# Editing a nanobody against UvrY

The target is UvrY, a bacterial two-component response regulator: MIKLMIVDDHHLLRTGLRNIIEAAGGIEIVAEAATGEEAIRLNRDKQPDVILMDISLPGLSGFETSERIMTARSEVRIIALTAHNRPPYTTRMLSLGVAGYLTKACDAAELVEAIRKVHNGDRHFGSEITQQLVVSLLPGAEQSPFERLTPRELEVAMMMSAGHKPVAIGQRLNVSIKTVSSHKYNVYEKLGVDSEVGVLREAIRYGLVEAEMD

The starting binder is a 125-residue nanobody: QVQLQESGGGLVQAGGSLRLSCAASGHTIDNYVIGWFRQAPGKEREFVGAIIGLIDVTSYADSVKDRFTISRDNAKNTVYLEMNNLKPEDTAVYYCAALPIYYGLSSYPSYYDYWGQGTQVTVSS

Computed backbone of the complex, before any changes:
């Protein structure tokens, strides 16, 4: 019986994951966390074997959460489950030594297979993720300036590009408006832009946001 | 600080094969992109191919695609470059280099922080 923890702040996604996992058998969900801080506590208290980890969490980021969990319990196996299939998300999770990486678009069979493979000591990286890693290694591929952002700066940049205002960003990240402003100035400096439109343009250029056709 | 040592170079006739080794010490290759580069006399260092040490994701320059294969043995902390159907234009000093995965992925030599001393490959006609 594989002991699984799910870490994601989206209730509907967790409900869907629960249904898939319970139908497959052989996997017990021993904890669910909506924040990184909750996940750290539940990792200690419930001792899961495998953790499905969303990178974009309120408060403590999934990067920092994963780092602390793996430091505290080196035997735990983390599978990143996220909307992002590009650096810096992929490369930073890889550098932590995660056992797997899937996009949230993966099907139910792949998710269950990944959990079982990772529990057996293997690694599972979705084909979309590996294809993007190959592209990033080809001559002519340009390194993204988003790779210079801290986890908090990256979250601020992505929320700015989605049109969120400083108050909403502060509430999501559990930080003051003053801290959001500090992160915003650092984002502008590191990306070489001076506006939210500039941040969005760079995010589209480097494939972190799709340009919509309306 | 990862340290890299290449071996396996030598003289080979055109159409022949060689396997180069890149032995790493000090740190596990799991944390690095390991790149192979080569430099012919009077030319700049050029990308040959790379592998992500944690997983078997590889990429190759067009000039060596289908002839060269990069693999790894994490238990020996070693990366290999298997070179087949060698041509005189493959003659160069071959280097392995390491780029911490955290800093991203690249085929450009300037991004790689750690380098081996190189091994000579000479392909005679």

Residues are numbered sequentially along each chain, not by an antibody scheme. Every structure and outcome here is a computer prediction, and no binding has been measured.

The site is a largely helical face of UvrY and its neighboring loops. The nanobody's CDR2 lies against the target's Leu94, Arg123, Phe125 and the helix from Thr130 to Leu137. CDR3 shares that helix and also reaches the target's Thr91, Ser95 and Gln143.

Each mutant is built on the reference, meaning the best design so far, and compared with it.

## 1. p.Asp30Glu and p.Ile101Leu

Asp30, in CDR1, has no steady contact with UvrY, while Ile101, in CDR3, rests on the target's Thr91 and Ser95. Together the edits give a predicted gain, and this mutant becomes the reference.

Glu30 also lacks a steady partner, but Leu101 adds the target's Leu94, perhaps because its branch sits farther from the backbone. The binder's Tyr102 picks up the target's Phe63, while its Tyr103 and Tyr108 lose hydrogen bonds and its Ser107 loosens. Neither edit can be credited alone.

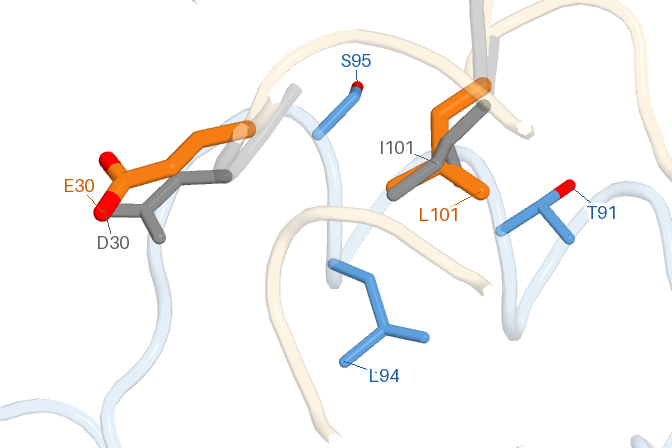
The p.Ile101Leu and p.Asp30Glu edits with UvrY's Thr91, Leu94 and Ser95, showing old side chains in gray, new ones in orange and target residues in blue. The close-ups each come from a single predicted structure, whose polar contacts are dashed; the description keeps to bonds found in a majority of the models.

## 2. p.Leu105Phe

Leu105, in CDR3, nestles among the target's Thr91, Leu133, Ser136 and Leu137, and its backbone hydrogen-bonds to Gln143. The modelled interaction gets much weaker, so leucine stays.

The mutant has no reliable placement on UvrY. Both side chains are hydrophobic, which suggests that a flat, rigid ring is the wrong shape here.

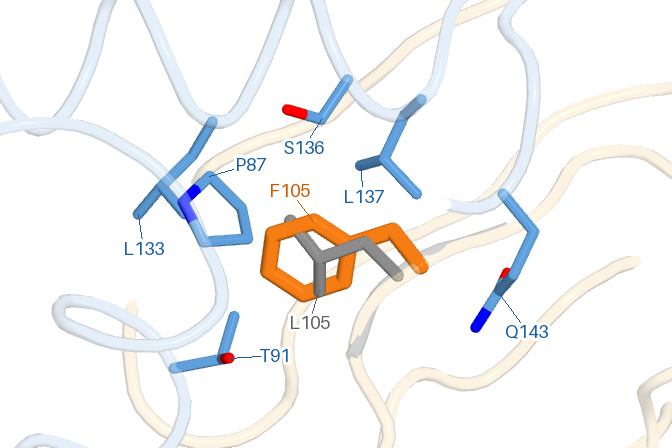
The p.Leu105Phe edit among UvrY's Thr91, Leu133, Ser136 and Leu137.

## 3. p.Ser59Arg

Ser59, in CDR2, sits against the target's Leu137. Arginine brings a large predicted loss and is dropped.

How this mutant would dock is uncertain. A long, charged side chain probably has neither room nor a partner beside that leucine.

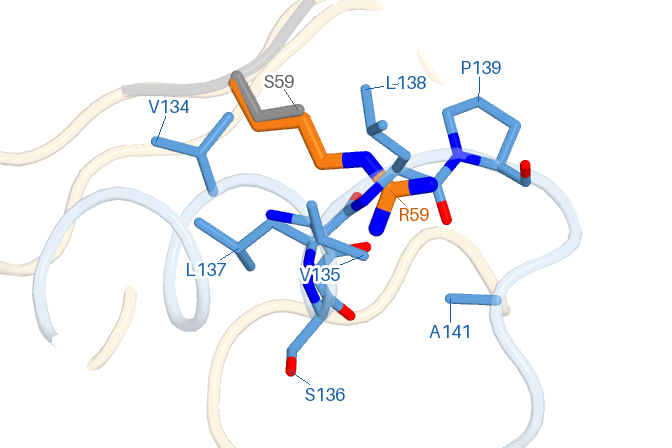
The p.Ser59Arg mutant laid onto the reference's pose, near UvrY's Val134, Leu137 and Leu138.

## 4. p.Ser107Leu

Ser107, in CDR3, only grazes the target's loop region from Leu137 to Gly140. The result is a predicted loss, and serine remains.

Leu107 does settle on the target's Pro139, but the binder's framework residue Phe47 loses its hold on that proline. The new contact may simply displace a more useful one.

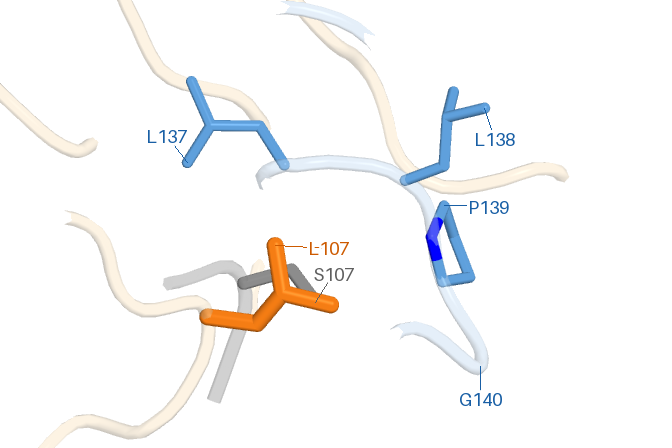
The p.Ser107Leu edit beside UvrY's Leu137, Leu138, Pro139 and Gly140.

## 5. p.Ser59Gly

This edit removes the CDR2 serine side chain that leans on the target's Leu137. The modelled interaction gets stronger, making this the new reference.

Gly59 just brushes the target's Leu137 and Leu138, so added contact does not explain the gain. Taken with the arginine result, it suggests that space is tight here.

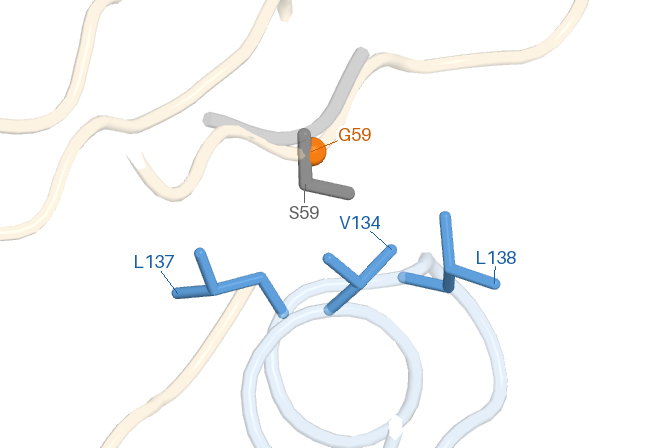
The p.Ser59Gly edit near UvrY's Val134, Leu137 and Leu138.

## 6. p.Tyr103His and p.Tyr108Gly

Both CDR3 tyrosines make only glancing contact, Tyr103 with the target's Glu147 and Tyr108 with its Gly140 and Ala141. The predicted interaction is essentially unchanged, and the reference stands.

His103 forms a backbone hydrogen bond to the target's Gln143, while Gly108 has no steady contact. The binder's Ile52 gains the target's Leu137 as its Tyr102 loses Phe63. Either these rings matter little or the effects cancel.

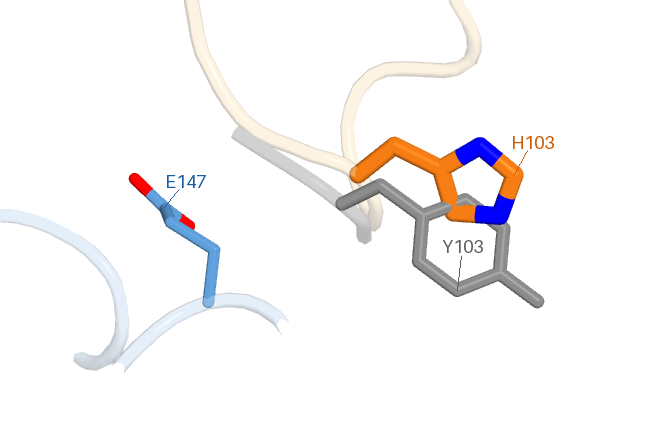
The p.Tyr103His edit with UvrY's Glu147.

## 7. p.Tyr111Asp

Tyr111, late in CDR3, lies against the target's Gln143. With aspartate the modelled interaction weakens, so the edit is discarded.

Asp111 still touches that glutamine, but the binder's Tyr102 leaves the target's Phe63. The broad ring may support the loop in a way that a short, charged side chain cannot.

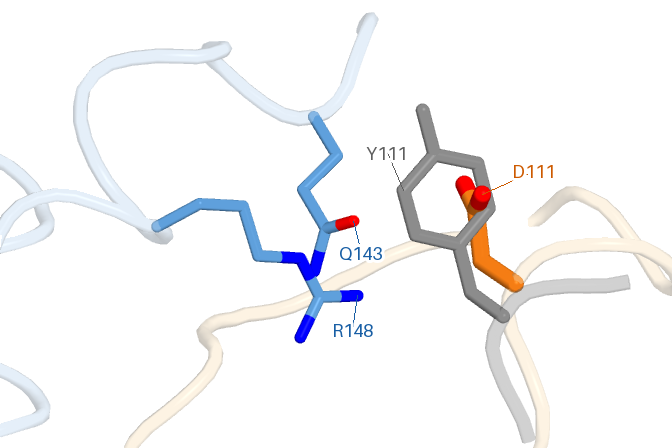
The p.Tyr111Asp edit near UvrY's Gln143 and Arg148.

## 8. p.Ile55Ala and p.Thr58Pro

In CDR2, Ile55 rests on the target's Phe125, and Thr58 skims its Val134 and Leu137. A large predicted loss follows, and neither edit is kept.

Both positions retain their partners, though the binder's Tyr102 again loses the target's Phe63. Alanine offers less hydrophobic surface, and proline constrains the backbone and removes a hydrogen-bond donor. Either could be responsible.

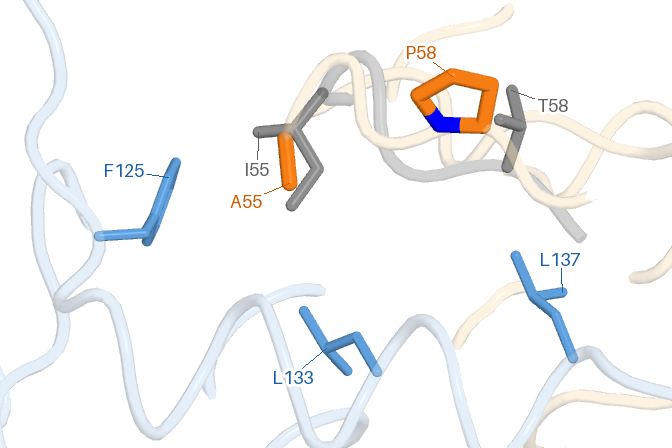
The p.Ile55Ala and p.Thr58Pro edits with UvrY's Phe125, Leu133 and Leu137.

## 9. p.Leu105Pro

Leu105 bridges the target's Thr91 and the helix carrying Leu133, Ser136 and Leu137. Proline gives a predicted loss and is set aside.

Pro105 keeps Ser136 and Leu137 but lets go of Thr91 and Leu133, apparently too short to span the pocket. Elsewhere, the binder's Ile52 gains the target's Leu137, and its Leu54 slips off Arg123.

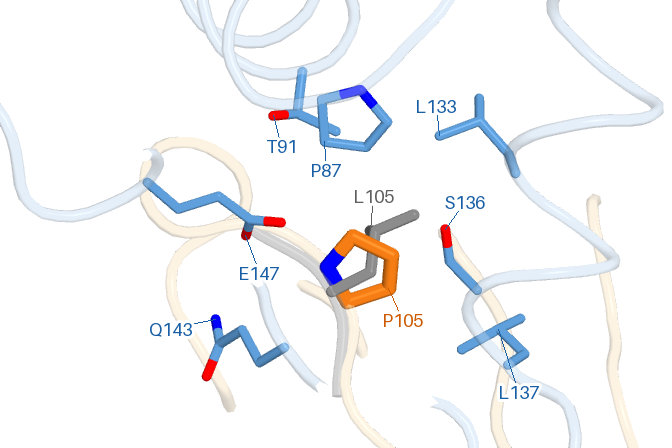
The p.Leu105Pro edit among UvrY's Thr91, Leu133, Ser136 and Leu137.

## 10. p.Val57Phe and p.Ser106Asp

Val57, in CDR2, fits against the target's Thr130, Leu133 and Val134, while Ser106, in CDR3, lightly touches its Ser136 and Gln143. The modelled interaction becomes far weaker, and the reference is retained.

No dependable binding arrangement emerges. The ring may crowd the helix, or the new charge may be poorly accommodated, but the pair cannot tell us which.

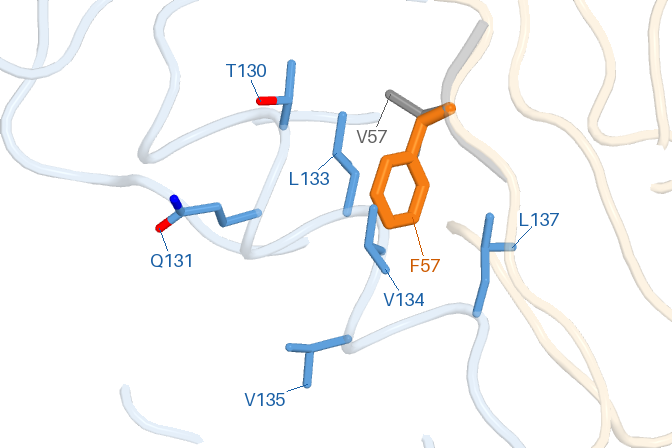
The p.Val57Phe edit, with the mutant laid onto the reference's pose, beside UvrY's Thr130, Leu133 and Val134.

## 11. p.Leu105Tyr

Tyrosine replaces the CDR3 leucine that contacts the target's Thr91, Leu133, Ser136 and Leu137. The predicted loss is large, so the edit goes no further.

The mutant's position on UvrY is unresolved. As with phenylalanine, the ring probably fits poorly, and a hydroxyl does not make up for it.

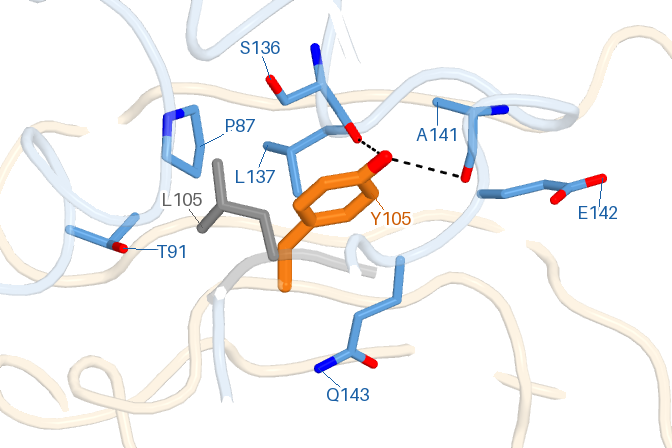
The p.Leu105Tyr edit near UvrY's Pro87, Thr91, Ser136 and Leu137.

## 12. p.Leu105Gln

Glutamine is close in size to Leu105 but brings a polar amide to the target's Thr91, Leu133, Ser136 and Leu137. The modelled interaction weakens sharply, and leucine is kept.

Again there is no trustworthy pose. The pocket seems to need hydrophobic character as well as the right shape.

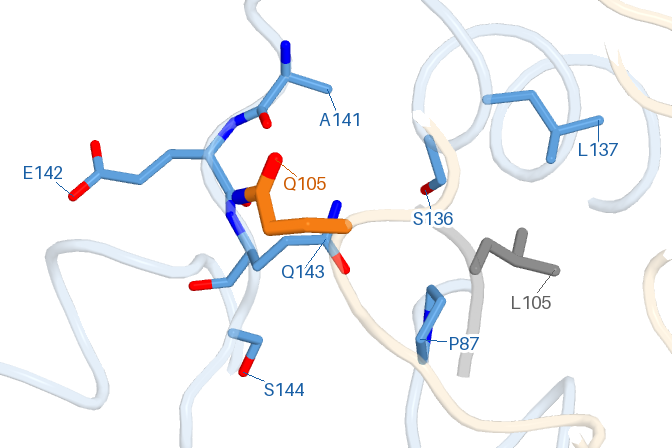
The p.Leu105Gln mutant laid onto the reference's pose, near UvrY's Ser136, Leu137 and Gln143.

## 13. p.Gly104Met

Gly104, in CDR3, makes only faint contact with the target's Thr91 and Glu147. Methionine produces a predicted loss and is not carried forward.

Met104 lies against the target's Glu147, a poor match for a hydrophobic side chain. The loop may also need glycine's flexibility.

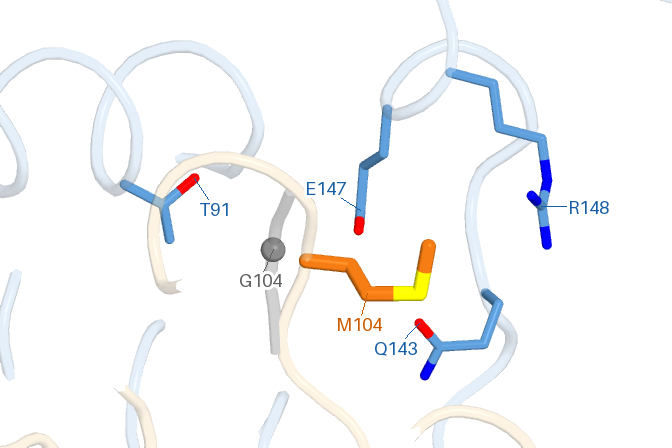
The p.Gly104Met edit with UvrY's Thr91, Gln143, Glu147 and Arg148.

## 14. p.Leu54Tyr

Leu54, in CDR2, touches the target's Leu94 and Arg123. Here the modelled interaction strengthens, and the mutant takes over as the reference.

Tyr54 keeps both partners and adds the target's Gly97 and Phe125. It hydrogen-bonds to the backbone of the target's Gly97 and Val98, while its own backbone bonds to Arg123. A ring tipped with a hydroxyl seems well suited to this mix of hydrophobic surface and exposed backbone. The gain comes even though the binder's framework Arg72 now sits near the target's like-charged Arg123.

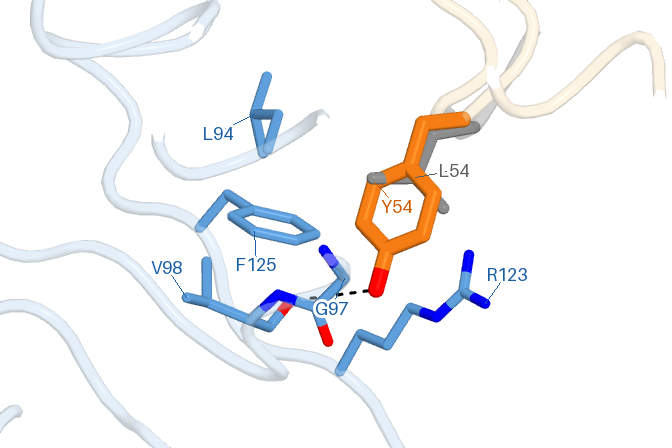
The p.Leu54Tyr edit among UvrY's Leu94, Gly97, Val98, Arg123 and Phe125.

## 15. p.Leu105Tyr

This edit returns with Tyr54 in place, where Leu105 still contacts the target's Thr91, Leu133, Ser136 and Leu137. It yields a predicted loss, milder than before, and the reference holds.

This time the mutant has a defined pose, possibly steadied by Tyr54. Tyr105 touches the target's Pro87, Ser136 and Leu137 and hydrogen-bonds to Ser136, while the binder's Tyr102 gains a backbone bond to the target's Arg92. Like proline, however, tyrosine gives up Thr91 and Leu133, and the new bonds apparently cannot compensate.

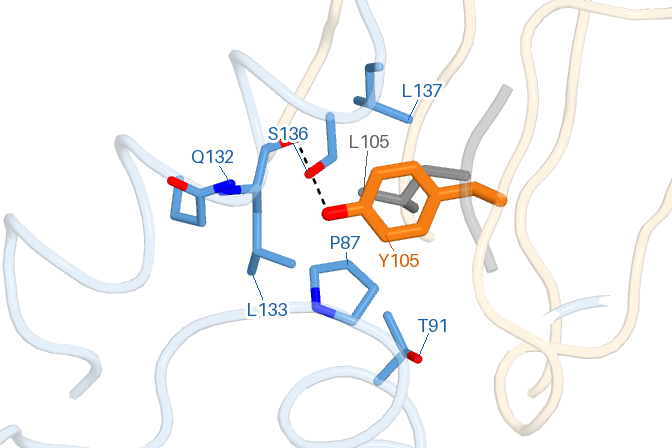
The p.Leu105Tyr edit with UvrY's Pro87, Thr91, Leu133, Ser136 and Leu137.

## The best design

Mutant 14 is the best overall, combining p.Asp30Glu, p.Leu54Tyr, p.Ser59Gly and p.Ile101Leu: QVQLQESGGGLVQAGGSLRLSCAASGHTIENYVIGWFRQAPGKEREFVGAIIGYIDVTGYADSVKDRFTISRDNAKNTVYLEMNNLKPEDTAVYYCAALPLYYGLSSYPSYYDYWGQGTQVTVSS

Its modelled interaction is far stronger than the starting design's, and the interface is predicted with confidence. Glu30 now forms a salt bridge with the target's Arg123, though its contribution is never tested alone.

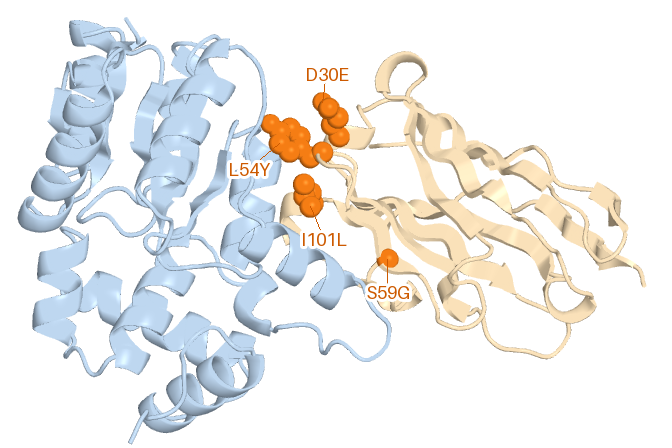
The whole final complex, with UvrY in pale blue, the nanobody in pale orange and side chains that differ from the start as orange spheres.

## What UvrY wants from a binder

The predictions favor a closely fitted hydrophobic core with a polar anchor at its edge. Leucine at binder position 105 spans the target's Thr91 and Leu133 better than any replacement tried. Tyrosine at 54 supplies the anchor, combining packing with hydrogen bonds to the target's Gly97 and Val98.

Around them, the binder's Ile52, Ile55 and Val57 cover the target's Phe125 and the Leu133 helix, and its Leu101 and Tyr102 cover Leu94, Ser95 and Phe63. Its Phe47 rests on the target's Pro139, and its Tyr111 on Gln143.

The predictions also favor small residues on the binder: glycine at 59 and 104, and serine at 107. They argue against bulk at those positions, against aspartate at 111, and against aromatic, polar or proline replacements at 105. Throughout, a new contact is no guarantee of a predicted gain, particularly when it costs existing hydrophobic packing.